A tyrosine, flanked by a leucine and an aspartate, lies on a strand of a flavin reductase-like domain-containing protein from Oceanospirillaceae. That protein is our target, and the binder is a nanobody. All structures and binding changes here are computed predictions, not measurements.

Target: MDIDYSELSANKAYFTMTQSIIPRPVAWVLSENADGGHNLAPFSFFTAVCNDPPILMFSIGKKTDGTNKDTYNNIISRNRFVVHLAHSEQAEQLTQTSKELPVNESEVEHSGLSLVPFNNSSLPRVEGARIAMDCELYDVKEIGNGPHHLVFGRIKNLYIDDCAVELDSKDRMKIAADKIDPITRLGGSEYMTFGDIISISRS

Starting nanobody: QVQLQESGGGLVQPGGSLRLSCAASGSDISDYIMGWYRQAPGKQRELVAAIFWSGSIVYADSVKGRFTISRDNAKNTVYLQMNSLKPEDTAVYYCTARKFGQDSDYWGQGTQVTVSS

A model of the two together, with the target as the first chain:
């Protein structure tokens, strides 16, 4: 089957994209509300960008009413956020944080999650998440007709759960992806859990 | 060190326009993310607009389409053009400068904008 995107409606294009650009890593993004509480929401349009400086990005769409999402407003106002990876046992909590709440209400409190201190960060991290990346807002770009905002963050600090820190055969630090156990987004209501690792020599 | 001095505030009728200026000294603003925040009495301070060193711009929803931020690096100055002003735009407006790795942002003293008939 061959699909011509110029023949698709915007909704069909969305469903086609999200079922074919897979698996997508999920940025579980914590940000600070104006009152000092915290917002937590997932975004599956997420990737590394470059290493010098170390930059990640994720794409934020609008709310259903056409206004900006709380995560976006928090980030452009206070310039800091924390990106986590969720593991398979957090899938229901991750999904719960995707629901829209009234302005300045905390997804953390509504999801039963706990926050703990993040060393050298002004923001906390989600307890039990095995990866957290403390970011400073680097840049923002508008794209498309929604529009979406591409949020670029410079990574300042990384938390790794000790369970995932290993040494390889040459005593170099390795982050064990299977111990991180990240869940990734597929189309619709589906996630994919961590599967088998294969290793292909590059020389 | 950066020192920031706002000017151009005042009293204006609804629907009117004002242009705020922020003159910087002590450092070249081309290395900074420059911004405008405002605070009305009894309210929390809120972002109005910011301009990144890449030239990218963000606006608060409440001002998008009415306000324009711009930067003149040769004059070391940032501007906020405020059109179609509303009573809810009444606040003290602060200029800010932010650079990566610094512990705190630089803030100006603020300039009062009052929108009233």
């Amino acid at each position: 089957m061959d699909i011509d995107y110029s023949e698709l409606s915007a909704n069909k294009a969305y469903f086609t994209m999200t079922q074919s650009i897979i698996p997508r890593p999920v940025a579980w993004v914590l940000s600070e509300n104006a009152d000092g509480g915290h917002n937590l929401a997932p975004f599956s349009f997420f990737t590394a960008v470059c290493n010098d400086p170390p930059i990640l990005m994720f794409s934020i769409g609008k709310k259903t009413d056409g206004t900006n999402k709380d995560t976006y407003n928090n980030i452009i106002s206070r310039n800091r956020f924390v990106v986590h990876l969720a593991h398979s046992e957090q899938a229901e909590q991750l999904t719960q944080t995707s629901k829209e709440l009234p302005v300045n209400e905390s997804e953390v409190e509504h999801s039963g999650l706990s926050l703990v201190p993040f060393n050298n960060s002004s923001l906390p991290r989600v307890e039990g998440a095995r990866i957290a990346m403390d970011c400073e807002l680097y840049d923002v770009k508008e794209i498309g007709n929604g529009p979406h905002h591409l949020v670029f963050g410079r990574i300042k600090n990384l938390y790794i759960d000790d369970c995932a820190v290993e040494l390889d055969s040459k005593d170099r630090m390795k982050i064990a992806a299977d111990k991180i156990d990240p869940i990734t987004r597929l189309g619709g209501s589906e996630y994919m859990t961590f599967g088998d690792i294969i290793s292909i020599s590059r020389s | 060190q950066v020192q920031l001095q706002e000017s151009g505030g005042g009293l204006v009728q609804p629907g009117g326009s004002l242009r705020l200026s922020c003159a910087a000294s002590g450092s070249d603003i081309s290395d900074y993310i420059m911004g405008w925040y405002r605070q009305a009495p009894g309210k929390q301070r809120e972002l109005v607009a910011a301009i990144f060193w890449s030239g990218s711009i963000v606006y608060a929803d409440s001002v998008k389409g009415r306000f324009t931020i711009s930067r003149d690096n040769a004059k070391n100055t940032v501007y906020l053009q405020m059109n179609s002003l509303k009573p809810e735009d009444t606040a003290v407006y602060y200029c800010t400068a932010r650079k990566f790795g610094q512990d705190s942002d630089y803030w100006g003293q603020g300039t009062q904008v009052t929108v009233s008939s």

Numbering runs sequentially along each chain, with no antibody scheme. The nanobody's CDR2 and CDR3 loops meet the target strand around that tyrosine, Y138, while its framework rests against a nearby helix and loops. Each round edits the current lead, initially the starting nanobody, and only improvements carry forward.

What are R to K at position 98 and F to N at position 100 likely to do to binding?

Result: Likely diminish it greatly. In CDR3, R98 hydrogen-bonds to target N79 and the L137 backbone and forms a salt bridge with E136, while F100 rests on target E136 and Y138. The variant has no reliable pose, and the swaps' effects cannot be separated.

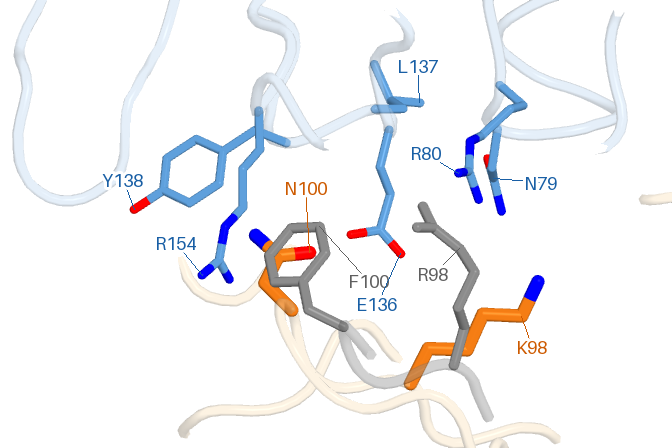
R98K and F100N near target N79, E136 and Y138, with old side chains gray, new ones orange and target residues blue. These views use one predicted model apiece and draw its polar contacts as dashes; the text counts only contacts that most of the models share.

Are S to K at position 54 and R to K at position 98 beneficial, detrimental or neutral?

Result: Strongly detrimental, the model predicts. In CDR2, S54 hydrogen-bonds to target D139, but lysine only grazes Y138. K98 keeps just the packing on target N79, suggesting that charge alone cannot replace arginine's broad, hydrogen-bonding tip.

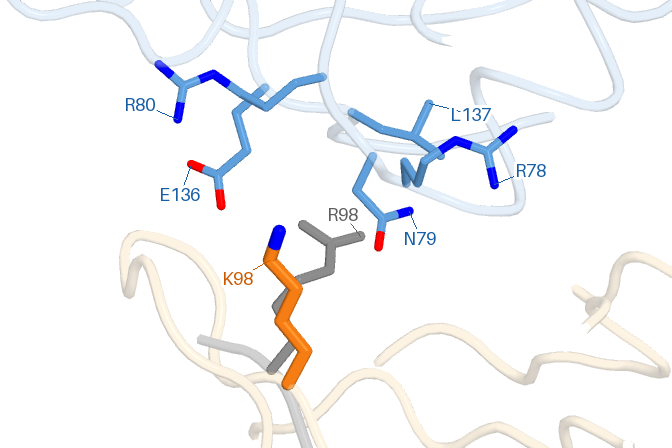
R98K beside target N79, E136 and L137.

Does R to L at position 98 damage binding?

Result: It does; predicted binding suffers badly. Leucine still touches target N79 but can form neither the hydrogen bonds nor the salt bridge. This lone swap points to the value of arginine's polar end.

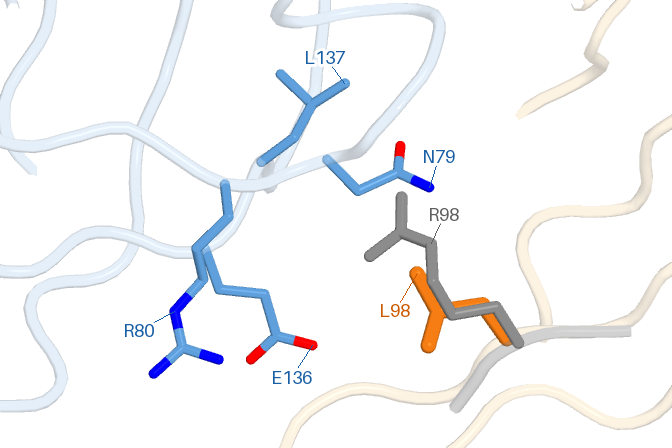
R98L beside target N79, E136 and L137.

Do S to D at position 54 and Y to K at position 59 make a better binder?

Result: No, a far poorer one in the prediction. No dependable pose emerges. In CDR2, Y59 only brushes target I76, whereas aspartate at 54 would face target D139, so charge repulsion is a plausible cause.

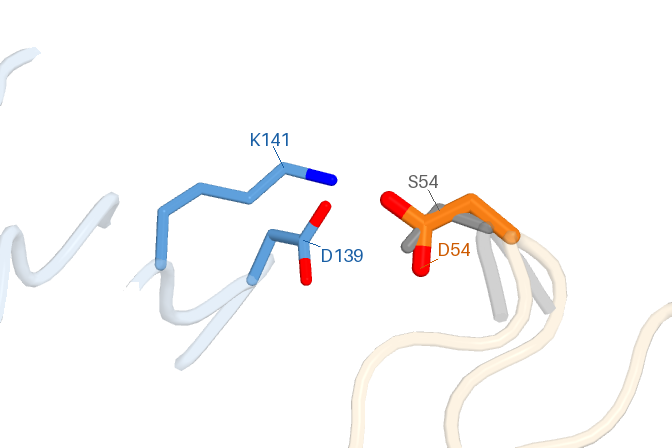
S54D near target D139 and K141, with the variant laid onto the earlier design's pose.

With I to Y at position 33 and Y to F at position 59, would the nanobody hold on more firmly?

Result: No, less firmly, as modelled. CDR1's I33 skims target L137, while tyrosine reaches N79 with a hydrogen bond; F59 still brushes target I76. Binder S56 and R98 lose their bonds to the target backbone, perhaps because the larger ring shifts the fit.

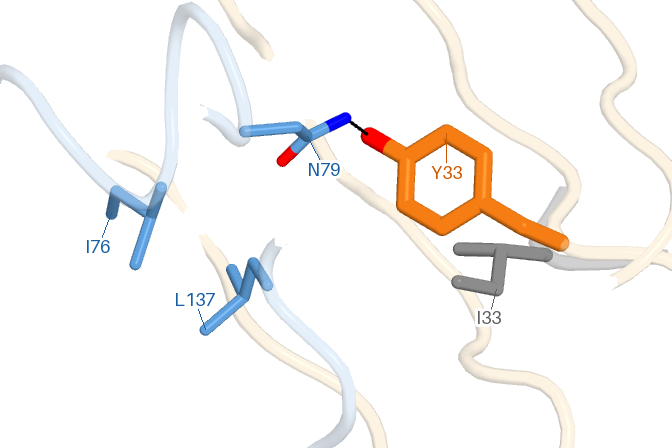
I33Y among target I76, N79 and L137.

What should we expect from I to V at position 33 and S to D at position 54?

Result: A steep fall in predicted binding. Valine trims a side chain that hardly meets the target, and the pose is again uncertain. Aspartate facing target D139 recurs, adding to the suspicion of repulsion without isolating it.

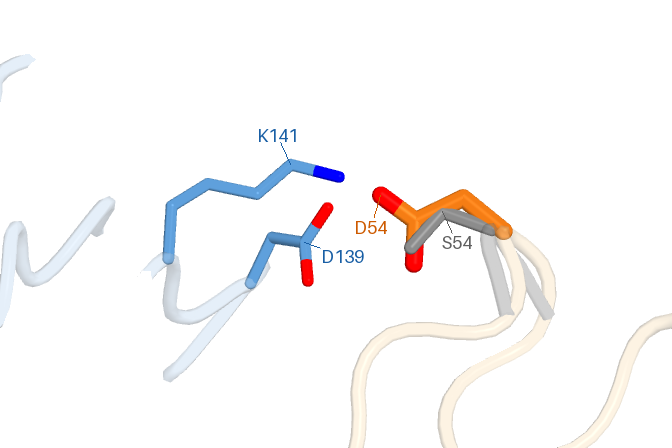
S54D near target D139 and K141, with the variant overlaid on the earlier design's pose.

Which label suits S to N at position 56 with F to L at position 100: beneficial, detrimental or neutral?

Result: Beneficial in the model, and this becomes the current lead. In CDR2, N56 keeps serine's hydrogen bonds to target D139 and the V140 backbone, drops the one to K141, and adds packing on D139 and V140. L100 covers target E136 and Y138 as phenylalanine did. Binder F52 and R98 gain packing, though R98 loses its salt bridge. A snugger fit may explain the gain, but neither swap can claim it alone.

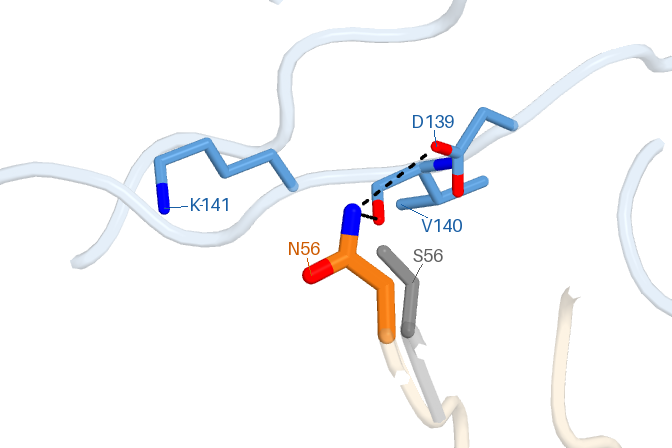
S56N beside target D139, V140 and K141.

Do I to V at position 29 and R to Y at position 98 harm binding?

Result: They do; computed binding weakens. Position 29, in CDR1, makes no lasting contact either way. Y98 hydrogen-bonds to target E136 but gives up arginine's bonds to N79 and the L137 backbone.

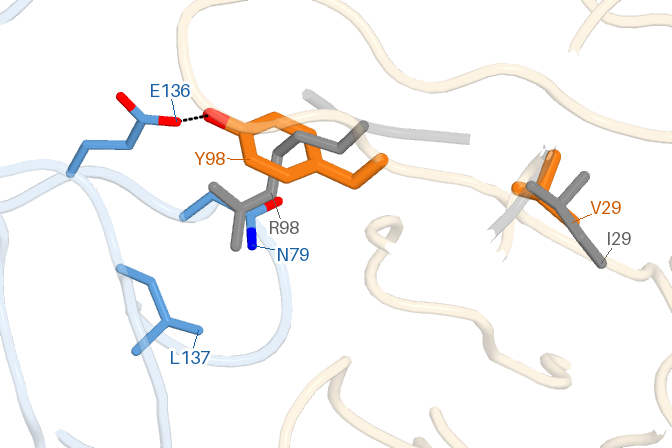
R98Y and I29V, with target N79, E136 and L137.

Is the version with S to N at position 54 a better binder than the current lead?

Result: No, it is predicted to be poorer. Asparagine preserves the hydrogen bond to target D139, yet binder F52 and N56 lose packing on target V140. There may be room here only for a small side chain.

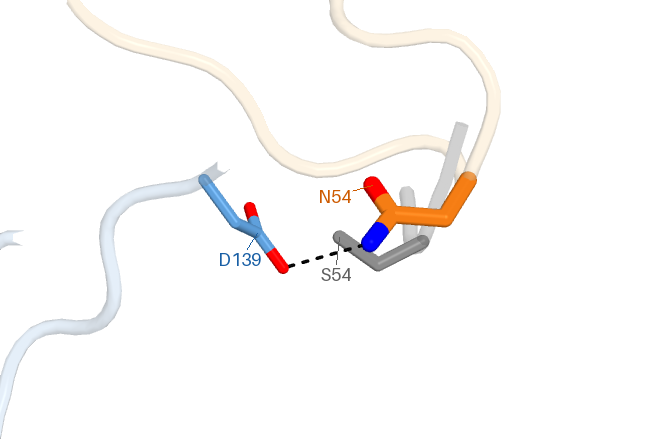
S54N beside target D139.

Would I to L at position 33 and R to K at position 98 give a firmer grip?

Result: No, the modelled grip is much looser. L33 only grazes target N79, having left L137 and Y138. Lysine again lacks arginine's hydrogen bonds, and framework Q44 loses its bond to the target's A34 backbone.

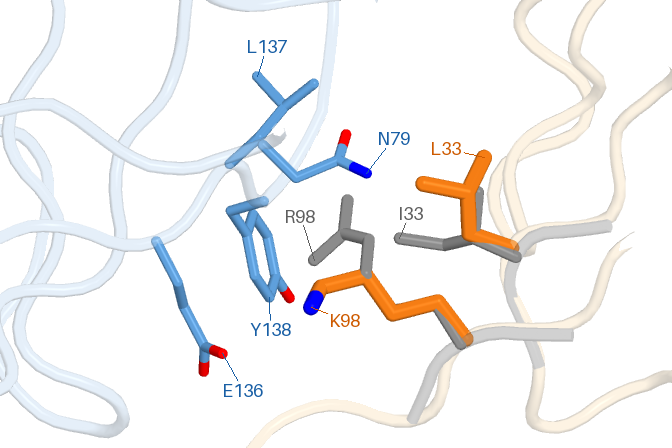
R98K and I33L near target N79, E136, L137 and Y138.

What is Y to Q at position 59 likely to do to binding?

Result: Likely nothing, so the current lead stands. Tyrosine skims target N68 and I76, and glutamine skims only I76. The ring appears dispensable.

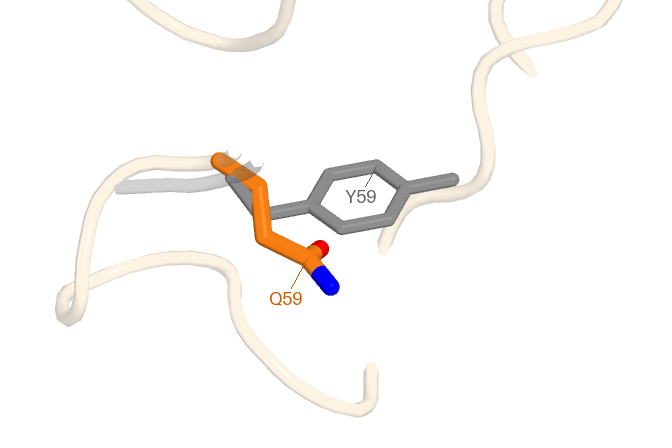
Y59Q, with no target residue close enough to be drawn.

Are S to L at position 54 and N to D at position 56 helpful, harmful or neutral?

Result: Very harmful, by prediction. L54 makes no lasting contact, forfeiting the bond to target D139. D56 gains a salt bridge with target K141 but loses asparagine's hydrogen bonds and puts negative charge beside D139.

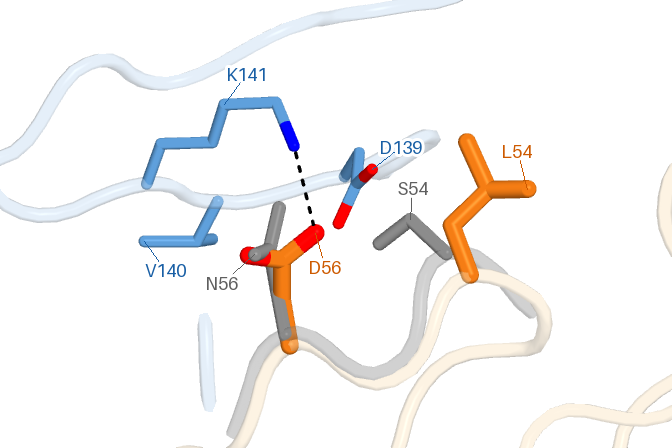
N56D and S54L near target D139, V140 and K141.

Does W to R at position 53 damage binding?

Result: It doesn't; predicted binding improves, and the swap joins the current lead. This CDR2 tryptophan rests on target Y138, which arginine only grazes. An unfavorable pairing of binder K64 with target K62 disappears, but so does a hydrogen bond from binder D61. The contacts don't clearly explain the gain, though positive charge may suit the acidic strand.

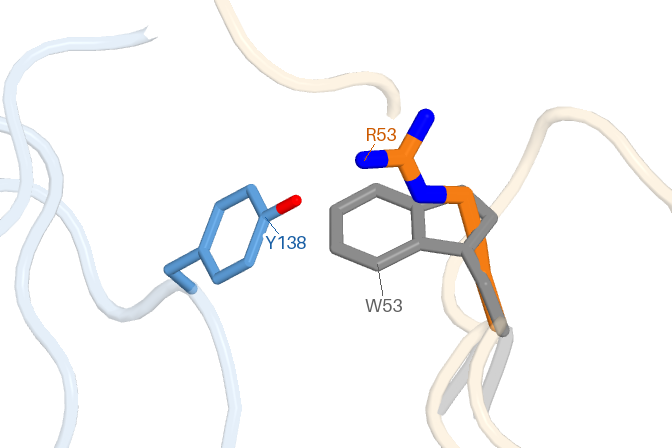
W53R beside target Y138.

Does R to Y at position 98, on its own, make a better binder?

Result: No, a poorer one in the model. Tyrosine again trades hydrogen bonds to target N79 and L137 for one to E136, and binder Q44 lets go of target A34. The earlier loss therefore needs no help from position 29.

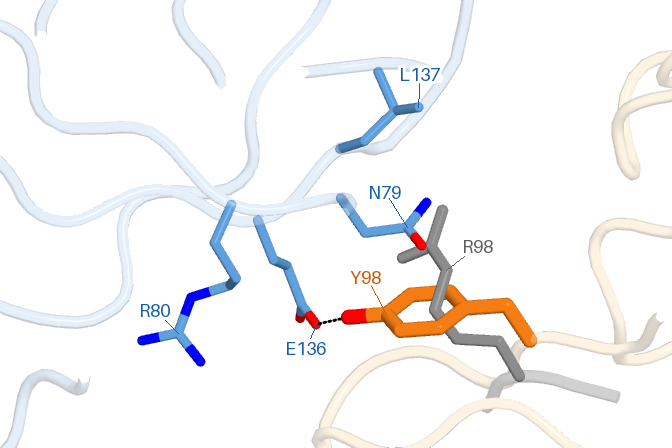
R98Y beside target N79, E136 and L137.

With F to E at position 52 and V to T at position 58, would the nanobody hold tighter?

Result: No, its predicted hold is far weaker, with no trustworthy pose. In CDR2, F52 lies across target L137 through V140, and V58 sits against target I76 and V140. Both swaps make a greasy contact polar, and glutamate may also repel target D139.

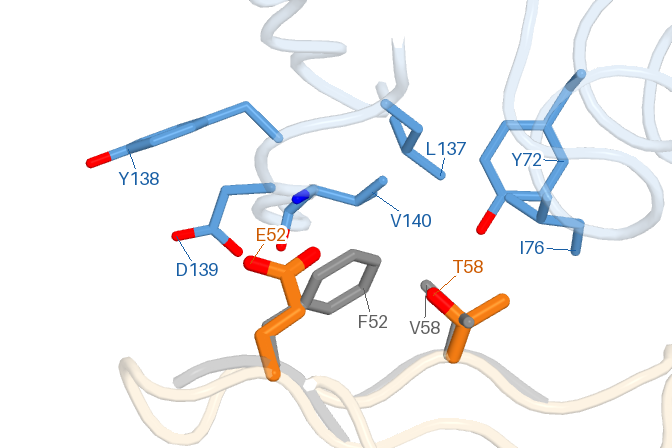
F52E and V58T near target I76 and L137 through V140, with the variant laid onto the earlier design's pose.

How are L to I at position 100 and G to A at position 101 likely to affect binding?

Result: Probably very little, so neither is kept. I100 covers target E136 and Y138 as leucine does. CDR3's position 101 bonds to target E136 through its backbone, which alanine preserves.

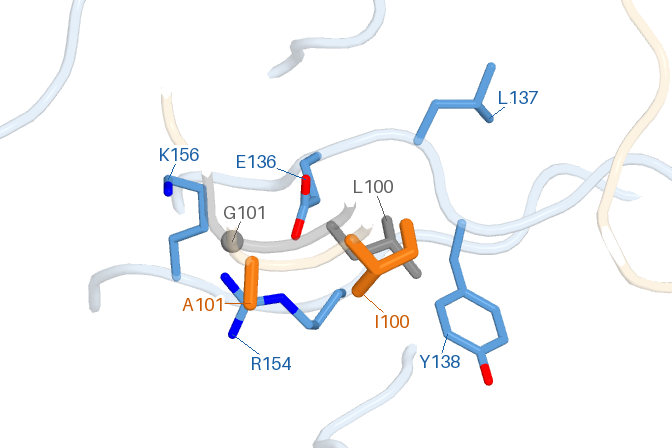
L100I and G101A near target E136, Y138 and K156.

Are V to L at position 58 and Y to H at position 59 beneficial, detrimental or neutral?

Result: Detrimental, the model predicts. L58 still contacts target I76 and V140, while H59 drifts out of contact. Binder L47 and N56 lose packing on target S77 and V140, respectively. Leucine's bulk may be responsible, but it is never tried alone.

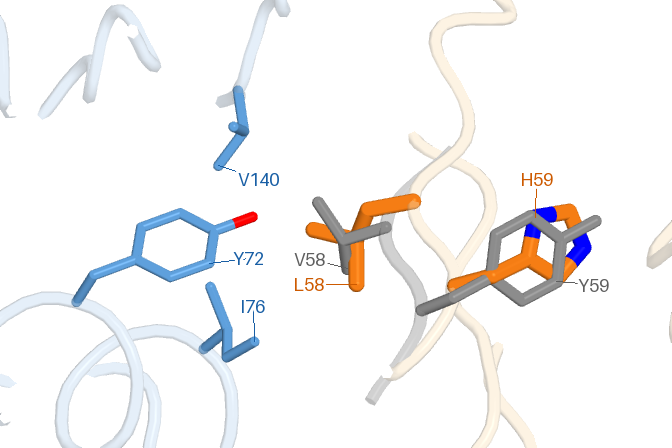
V58L and Y59H near target Y72, I76 and V140.

The best design carries W to R at position 53, S to N at position 56 and F to L at position 100. It has a confidently modelled interface and is predicted to bind far better than the start.

Final nanobody: QVQLQESGGGLVQPGGSLRLSCAASGSDISDYIMGWYRQAPGKQRELVAAIFRSGNIVYADSVKGRFTISRDNAKNTVYLQMNSLKPEDTAVYYCTARKLGQDSDYWGQGTQVTVSS

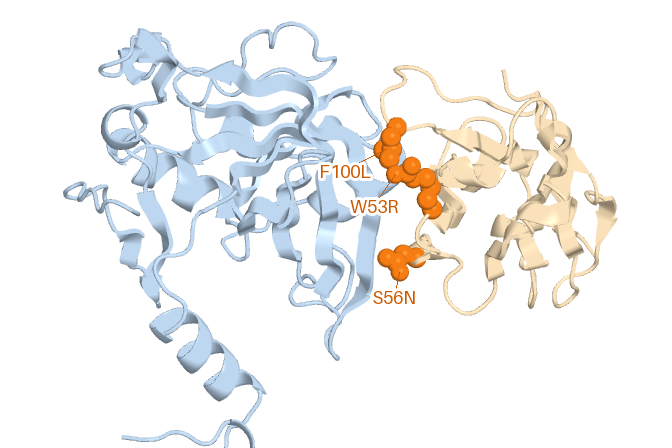
The whole final complex, with the target pale blue, the binder pale orange and side chains that differ from the start as orange spheres.

So what does this target want? The predictions favor arginine at binder position 98, bonding to target N79 and the L137 backbone; lysine, leucine and tyrosine all fall short. Around target D139 they favor neutral hydrogen bonders: a small serine at 54 and, on paired evidence, asparagine at 56. Hydrophobic F52 and V58 cover the strand and target I76, and leucine or isoleucine serves at 100. Framework Y37, Q44, L47, D61 and K64 also make contact but go untested.

At the edge, arginine is preferred to tryptophan at 53, and 59 tolerates glutamine. The predictions argue against enlarging 54 and, less directly, against acidic side chains at 52, 54 or 56, all close to target D139.